The target is an acetyltransferase from Bacillales.

Target sequence: MDCILFGSGGHAKVVIDILQAMGTRVIGFMDDYREEDHWRGIPNLGNLKQANEIILNYPQANFLVAIGDNEIRQHIARLLERSGAKFHTAVHPSASIGSDVTIGAGSVLMPGTIVNADSRIGEHCIVNTGGTVDHDCSLGNFVHLSPGVHLAGNVEIDDLSHIGTGASAIPGIRIGSRTIVGAGAVVIRSLPNRVTAVGCPAKIIDINNMNEE

Starting minibinder sequence: MTLEEALRAARSAEEAFEILYAWLDNIEDLEEGREFRRALRRFMREEGPGYSAASRASLRRLMRSVEYEINFLQ

Here is the predicted structure of the unmutated complex.
């Protein structure tokens, strides 16, 4: 199964290592801002202007959007999908995956991750290095669990939310869409959509996409 | 109605962002992408200084997204 990456930054380096550990061939990458013909031994296939052509030339390849920022990853995924792209799921072989777990297309599970029984991970998610998702969790689409995040059982996280490095959530809480949890935060109460929460215990300090007045 | 007109009619920062996300999702050709980029640049210059750091970061992400859209449409 061949894979084409979008992106050639720091996150993409790790994704390449995961795909190689899986035995998946990375046949090329796309990037709108890198002009070199090769990067890390991988051919540059072009940029988004050429998306339709690239997809037609590689009909058997799946894509992976190797961009860390949730909203940018979503936008790129939409553009590639409009050109007919299908998406690859990357799970590092060291990840521990429990029974009845589902993982959506385009998602990446980094080395050392744990996803326990009956959990559902949506499309284009990032469960970053050493992150853990306990039993019966539900992640929406384009969710990013930063390195060292620990979710207890029955946690729900809606689309586009970003859980900062080393943060944790106690059992049974829900984190709404487009919500940001600060690094090291301990979430002990459910959080609504579109907020930023920090600290131990986590407290809301901002409502995203609004003025601070 | 243009994006600039819609943004001027917005009654809150929340409404302004809803307008921006909706218009971004509905760009269909290169001229619309370039018009979005111009309007967003103006909005960031004129309204951005009054926004929180998190909201300004969201505006920068919107700018990156429209640049990708423009590249795609070229």
């Amino acid at each position: 199964m061949d894979c084409i990456l979008f992106g050639s930054g720091g996150h993409a380096k790790v994704v390449i290592d995961i795909l190689q550990a899986m035995g998946t061939r990375v046949i090329g990458f796309m990037d709108d801002y890198r002009e070199e013909d090769h990067w890390r031994g991988i051919p540059n296939l072009g940029n988004l202007k050429q998306a339709n052509e690239i997809i037609l030339n590689y009909p058997q390849a799946n894509f992976l959007v190797a961009i860390g920022d949730n909203e940018i990853r979503q936008h790129i995924a939409r553009l590639l999908e409009r050109s007919g792209a299908k998406f690859h799921t990357a799970v590092h072989p060291s990840a521990s995956i429990g029974s009845d777990v589902t993982i959506g297309a385009g998602s990446v599970l980094m080395p050392g991750t744990i996803v326990n029984a009956d959990s559902r991970i949506g499309e284009h998610c990032i469960v970053n290095t050493g992150g853990t998702v306990d039993h019966d969790c539900s992640l929406g689409n384009f969710v990013h669990l930063s390195p060292g995040v620990h979710l207890a059982g029955n946690v729900e996280i809606d689309d586009l939310s970003h859980i900062g490095t080393g943060a944790s959530a106690i059992p049974g809480i829900r984190i709404g869409s487009r919500t940001i949890v600060g690094a090291g935060a301990v979430v002990i109460r459910s959080l609504p959509n579109r907020v930023t929460a920090v600290g131990c215990p986590a407290k809301i300090i901002d409502i995203n996409n609004m003025n601070e007045e | 109605m243009t994006l600039e007109e819609a943004l001027r009619a917005a009654r809150s920062a929340e409404e302004a962002f809803e307008i921006l996300y909706a218009w971004l999702d509905n760009i269909e050709d290169l001229e619309e992408g370039r018009e979005f980029r111009r309007a967003l640049r103006r909005f960031m210059r004129e309204e951005g200084p009054g926004y929180s750091a998190a909201s300004r970061a969201s505006l920068r992400r919107l700018m990156r997204s429209v640049e990708y859209e423009i590249n795609f449409l070229q």

All structures and binding outcomes described here are computational predictions, and none has been measured.

The first mutant carries F17R, Y21R and L24I, all in binder helix 2, and is predicted to be strongly deleterious. In the starting design, F17 rests on target N209, Y21 hydrogen-bonds to target E71, and L24 lies against target H75. Two aromatic rings give way to flexible, charged chains, which may pack less well, but the mutant has no reliable pose to confirm this. The starting design remains the incumbent.

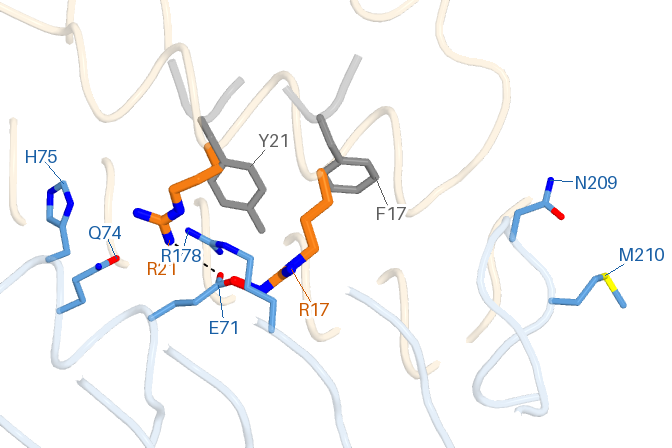
Y21R and F17R near target E71, H75 and N209, with old side chains gray, new ones orange and target residues blue. In every panel, a dashed line is a polar contact in that particular model; the text follows the consensus of the predictions, so the two can differ.

L24A, G50R, Y51D and S65A together are predicted to be highly deleterious and are discarded. L24 and S65, the latter in helix 4, both lean on target H75, whereas G50 and Y51 only graze target N211. The alanines may leave H75 poorly covered, although no dependable complex emerges.

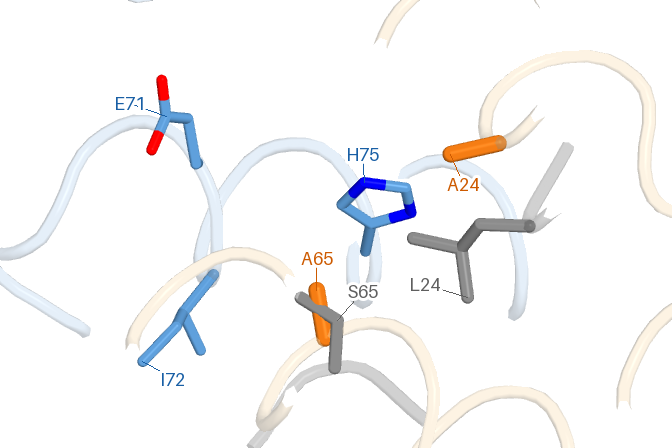
S65A and L24A beside target E71, I72 and H75.

For I27V, E67G and E69K, the prediction is strongly deleterious, and the incumbent stands. I27 and E67 are peripheral, but E69 in helix 4 hydrogen-bonds to target H75 and forms a salt bridge with target R82. The new pose is uncertain; lysine could repel R82, and glycine could loosen the helix.

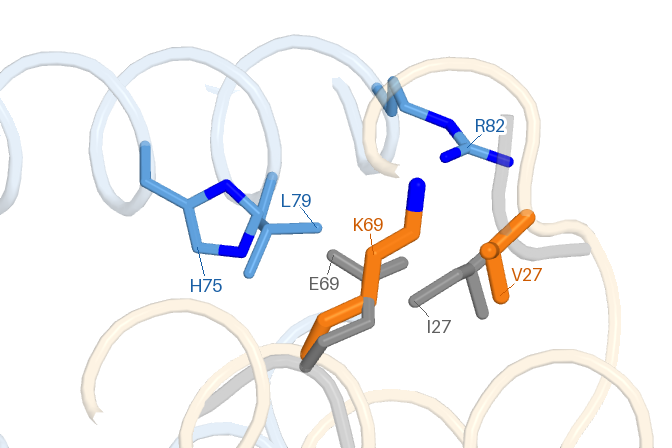
E69K and I27V with target H75, L79 and R82.

The combination of D25S, S55A and Y68H is predicted to be severely deleterious and is dropped. It removes the groups that form a salt bridge to target R78 (D25) and a hydrogen bond to the backbone of target N209 (S55). Y68, in helix 4, nestles among target F6, D32, Y33, L48, I72 and I76. Smaller, more polar histidine probably suits this largely hydrophobic pocket less well, though the binder cannot be reliably placed.

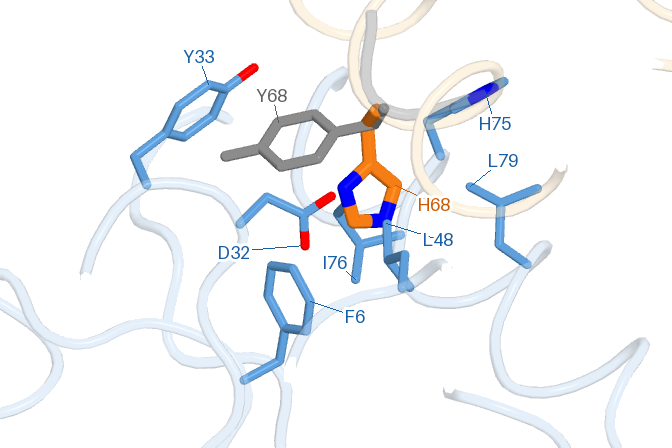
Y68H, overlaid on the earlier design's pose, among target F6, Y33, L48 and I76.

S55R, Y68K and E69G are jointly predicted to be strongly deleterious and are not kept. No trustworthy pose results. Lysine would bring a charge into the pocket that Y68 fills, while glycine leaves no side chain to meet target H75.

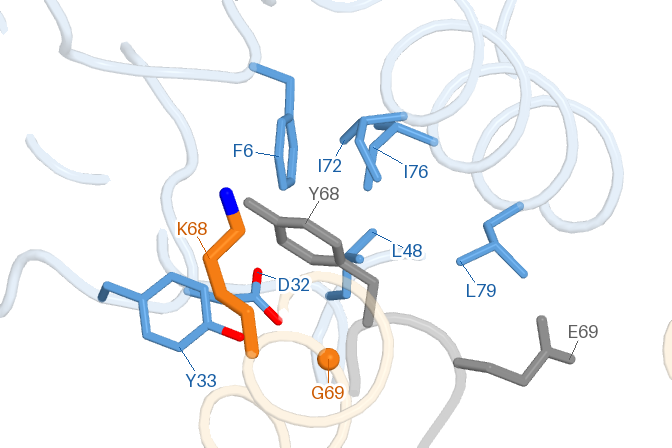
Y68K and E69G, overlaid on the earlier design's pose, near target Y33, L48 and I72.

A mutant with F17D, D25P, R61I and F72Y is predicted to be highly deleterious, leaving the incumbent in place. Proline may distort helix 2, and isoleucine cannot reproduce the salt bridge from R61 to target D69. F72, in helix 4, sits against target L48, A51, L79 and R82, and tyrosine preserves its ring. Without a credible pose, no single mutation can be blamed.

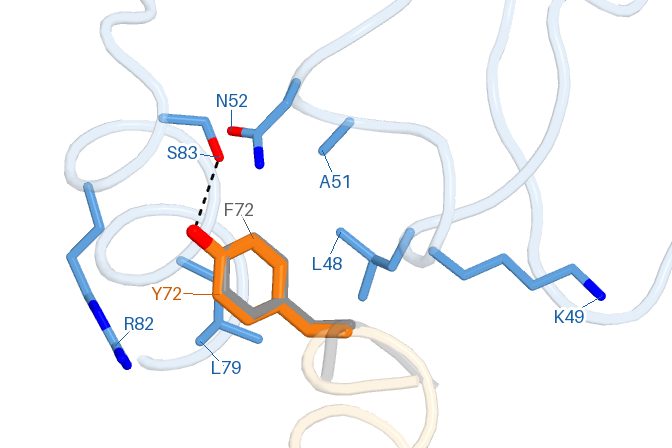
F72Y with target L48, L79, R82 and S83.

I27F, R64T and Q74V give a strongly deleterious prediction and are set aside. R64 in helix 4 lies along target I72, and the terminal Q74 along target K49. Short, branched replacements may not reach these partners, but the binding mode is unresolved.

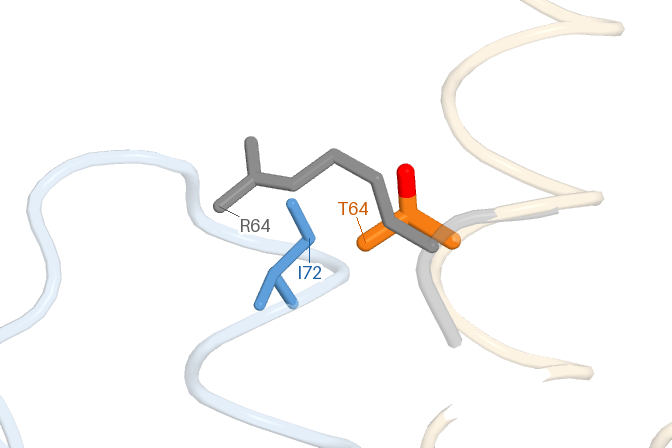
R64T next to target I72.

The set A13I, E14D, R64K and S65L is predicted to be roughly neutral and is not adopted. K64 still meets target I72, and L65 keeps the contacts with target H75 while also reaching I72, as does R61. However, binder positions 13 and 14 let go of target N211 and M210, F17 leaves target N209, and D25 loses its salt bridge. Better hydrophobic packing may offset these losses.

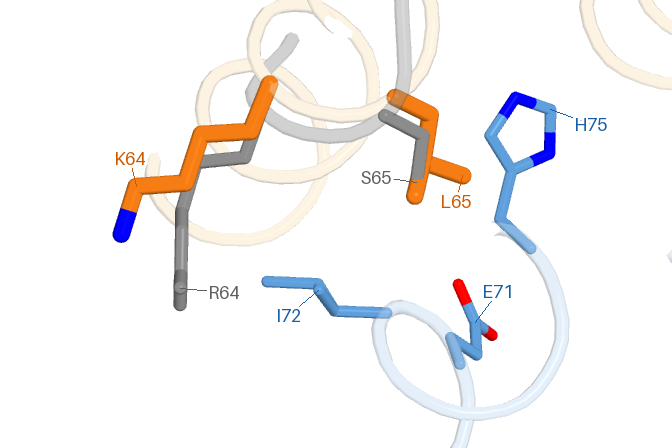
S65L and R64K with target E71, I72 and H75.

E14S, Y21F and S65T are predicted to be deleterious, so the incumbent is unchanged. S14 gives up target M210. Lacking a hydroxyl, F21 loses the hydrogen bond to target E71 and settles on M210 instead. T65 still touches target H75, but without the backbone hydrogen bond, perhaps because a branched side chain fits this helical position poorly.

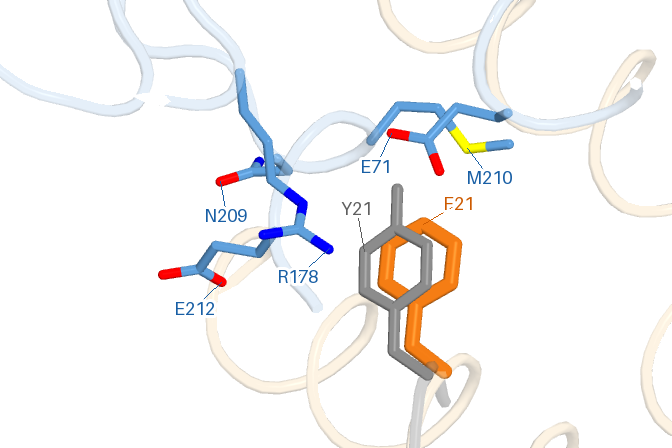
Y21F near target E71, R178 and M210.

With Y21K, S52Q and R61K, the predicted effect is deleterious, and the mutant is discarded. K21 trades the contact with target E71 for a place near target R78 and R178, where its positive charge is probably repelled. Q52, in a binder loop, loses the hydrogen bond to target D206. K61 keeps the salt bridge to target D69 but no longer rests on E71.

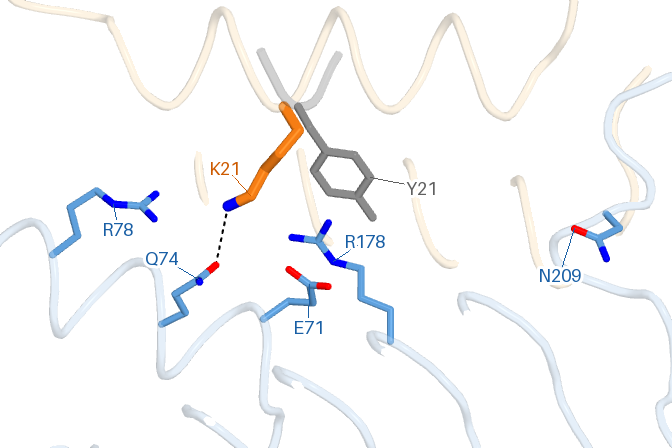
Y21K near target E71, R78 and R178.

The mutations L24E, I27V, A54Q and S55A are predicted to be severely deleterious and go no further. I27 and A54 contribute little contact, but glutamate replaces the nonpolar surface that L24 offers target H75, and A55 cannot make serine's hydrogen bond to target N209. Either might matter, as no convincing pose is found.

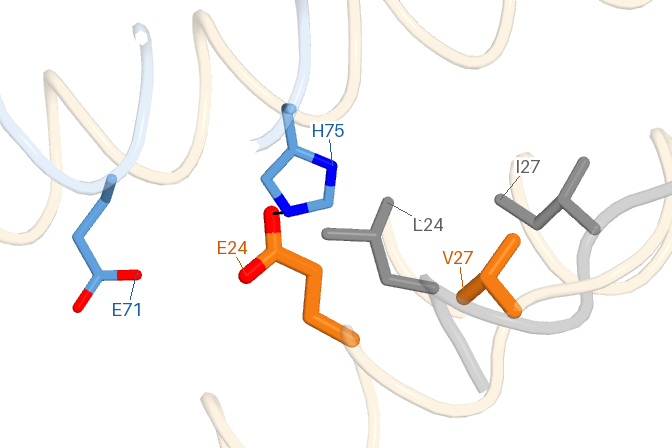
L24E and I27V with target E71 and H75.

E14N, S52T and F72Y are predicted to be beneficial, and this mutant becomes the incumbent. Y72 retains the packing on target L48, A51, L79 and R82, and its hydroxyl adds a hydrogen bond to target S83. T52 keeps the hydrogen bond to target D206 and now packs against it too. N14 and F17 largely withdraw from the target. The additions at 52 and 72 plausibly explain the gain, though neither is tested alone.

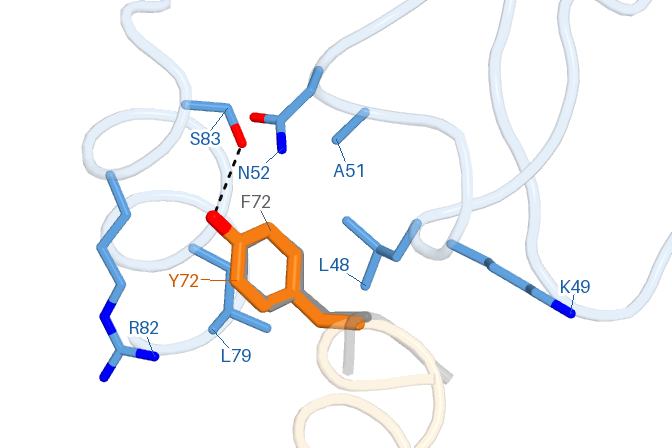
F72Y beside target L48, A51, L79, R82 and S83.

On this background, N14D, F17L and S65D are predicted to be strongly deleterious and are rejected. Positions 14 and 17 now only brush the target, which casts suspicion on D65, a short, charged side chain beside target I72 and H75. The pose is too uncertain to check this.

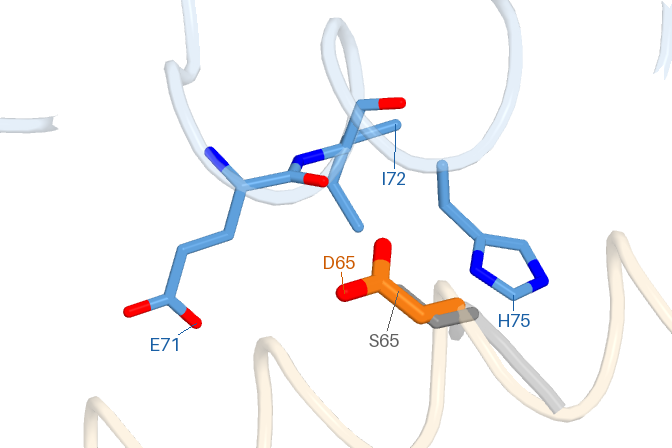
S65D, overlaid on the earlier design's pose, with target E71, I72 and H75.

Combining R61Y, R64E and Y72L is predicted to be highly deleterious, and the incumbent holds. R61 had paired with target D69 and E71, so removing its charge and adding a glutamate nearby probably disfavors this acidic patch. Leucine also lacks the ring of Y72 and its hydroxyl for target S83. No reliable complex is obtained.

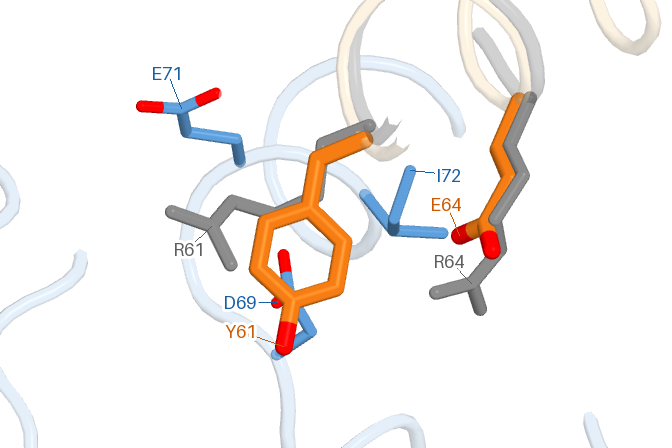
R61Y and R64E, overlaid on the earlier design's pose, near target D69, E71 and I72.

The mutant carrying Y21N, Y51F, S65Q and E69S is predicted to be beneficial and takes over as the incumbent. Q65 keeps the contacts with target H75, packs on target I72 and hydrogen-bonds to the backbone of target E71. S69 retains the hydrogen bond to H75 but not the salt bridge to target R82. N21 abandons the tyrosine's contacts with target E71, R178 and R194, and position 51 still makes no stable contact. Elsewhere, R61 reaches I72 and binder N71 pairs backbones with target K49. A closer fit of helix 4, helped by glutamine's reach, appears to outweigh the losses.

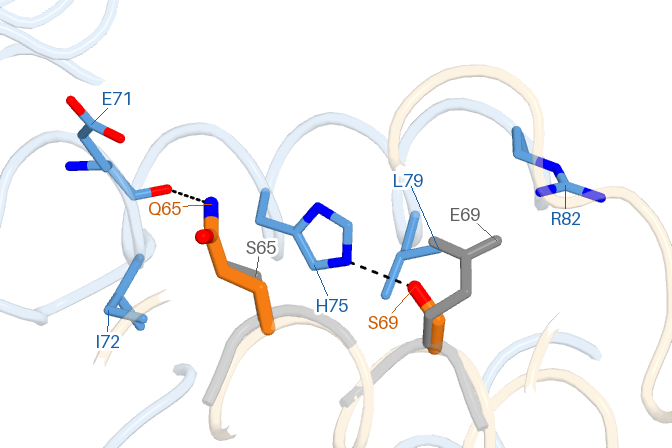
S65Q and E69S with target E71, I72, H75 and R82.

I27N, R61H and Y68S yield a strongly deleterious prediction and are not retained. I27 is marginal, but histidine is unlikely to sustain the salt bridge from R61 to target D69, and serine would leave the Y68 pocket mostly empty. These remain inferences, since the pose is undetermined.

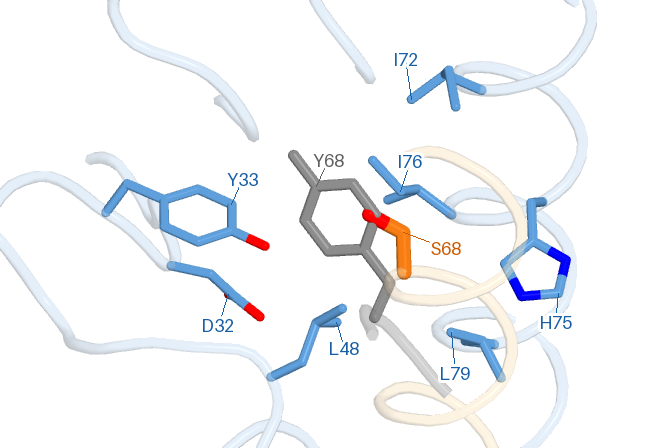
Y68S, overlaid on the earlier design's pose, among target Y33, L48, I72 and I76.

T52H, Q65H and S69M are predicted to be severely deleterious, and the incumbent is kept. T52 by now only skims target N211. Histidine may not reach the backbone of target E71 as Q65 does, and methionine lacks the hydroxyl that S69 offers target H75, but no well-defined pose is available to show this.

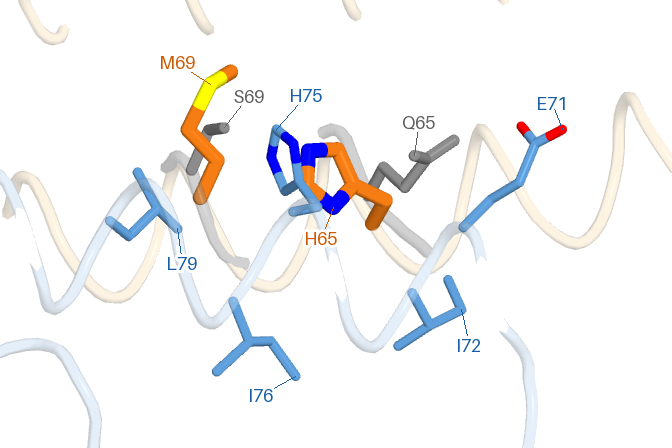
Q65H and S69M, overlaid on the earlier design's pose, near target E71, I72 and H75.

The best design carries E14N, Y21N, Y51F, S52T, S65Q, E69S and F72Y. It is predicted to bind far better than the starting design, with a confidently modelled interface.

Final sequence: MTLEEALRAARSANEAFEILNAWLDNIEDLEEGREFRRALRRFMREEGPGFTAASRASLRRLMRQVEYSINYLQ

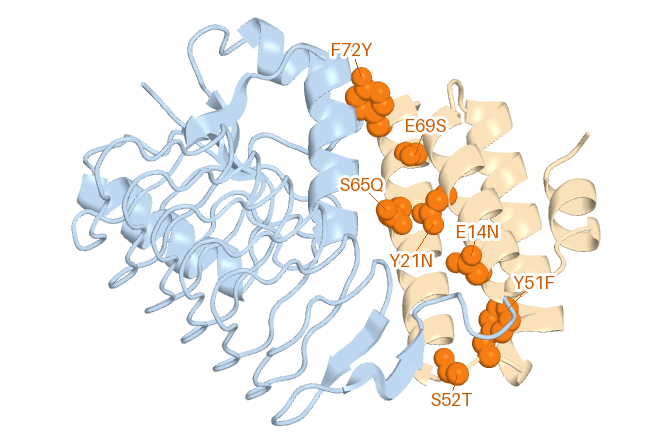
The final complex, with the target pale blue, the binder pale orange and the changed side chains as orange spheres.

The predictions favor an interface carried by binder helix 4, although every mutation is tested in combination. They favor tyrosine at 68, in the pocket around target F6, Y33, L48, I72 and I76, and tyrosine at 72, covering target L48 and L79 and hydrogen-bonding to target S83. Position 61 suits arginine opposite target D69, and 64 a long side chain over target I72. Glutamine at 65 and a hydrogen-bonding residue such as serine at 69 engage target H75, while binder N71 links to target D32 and K49. Helix 2 adds support through nonpolar L24 on H75 and acidic D25 opposite target R78, whereas the original contacts at 14 and 21 appear dispensable. The predictions argue against small or charged replacements at 68, positive charge at 21 or 69, negative charge at 24, 64 or 65, and proline or glycine within the contacting helices.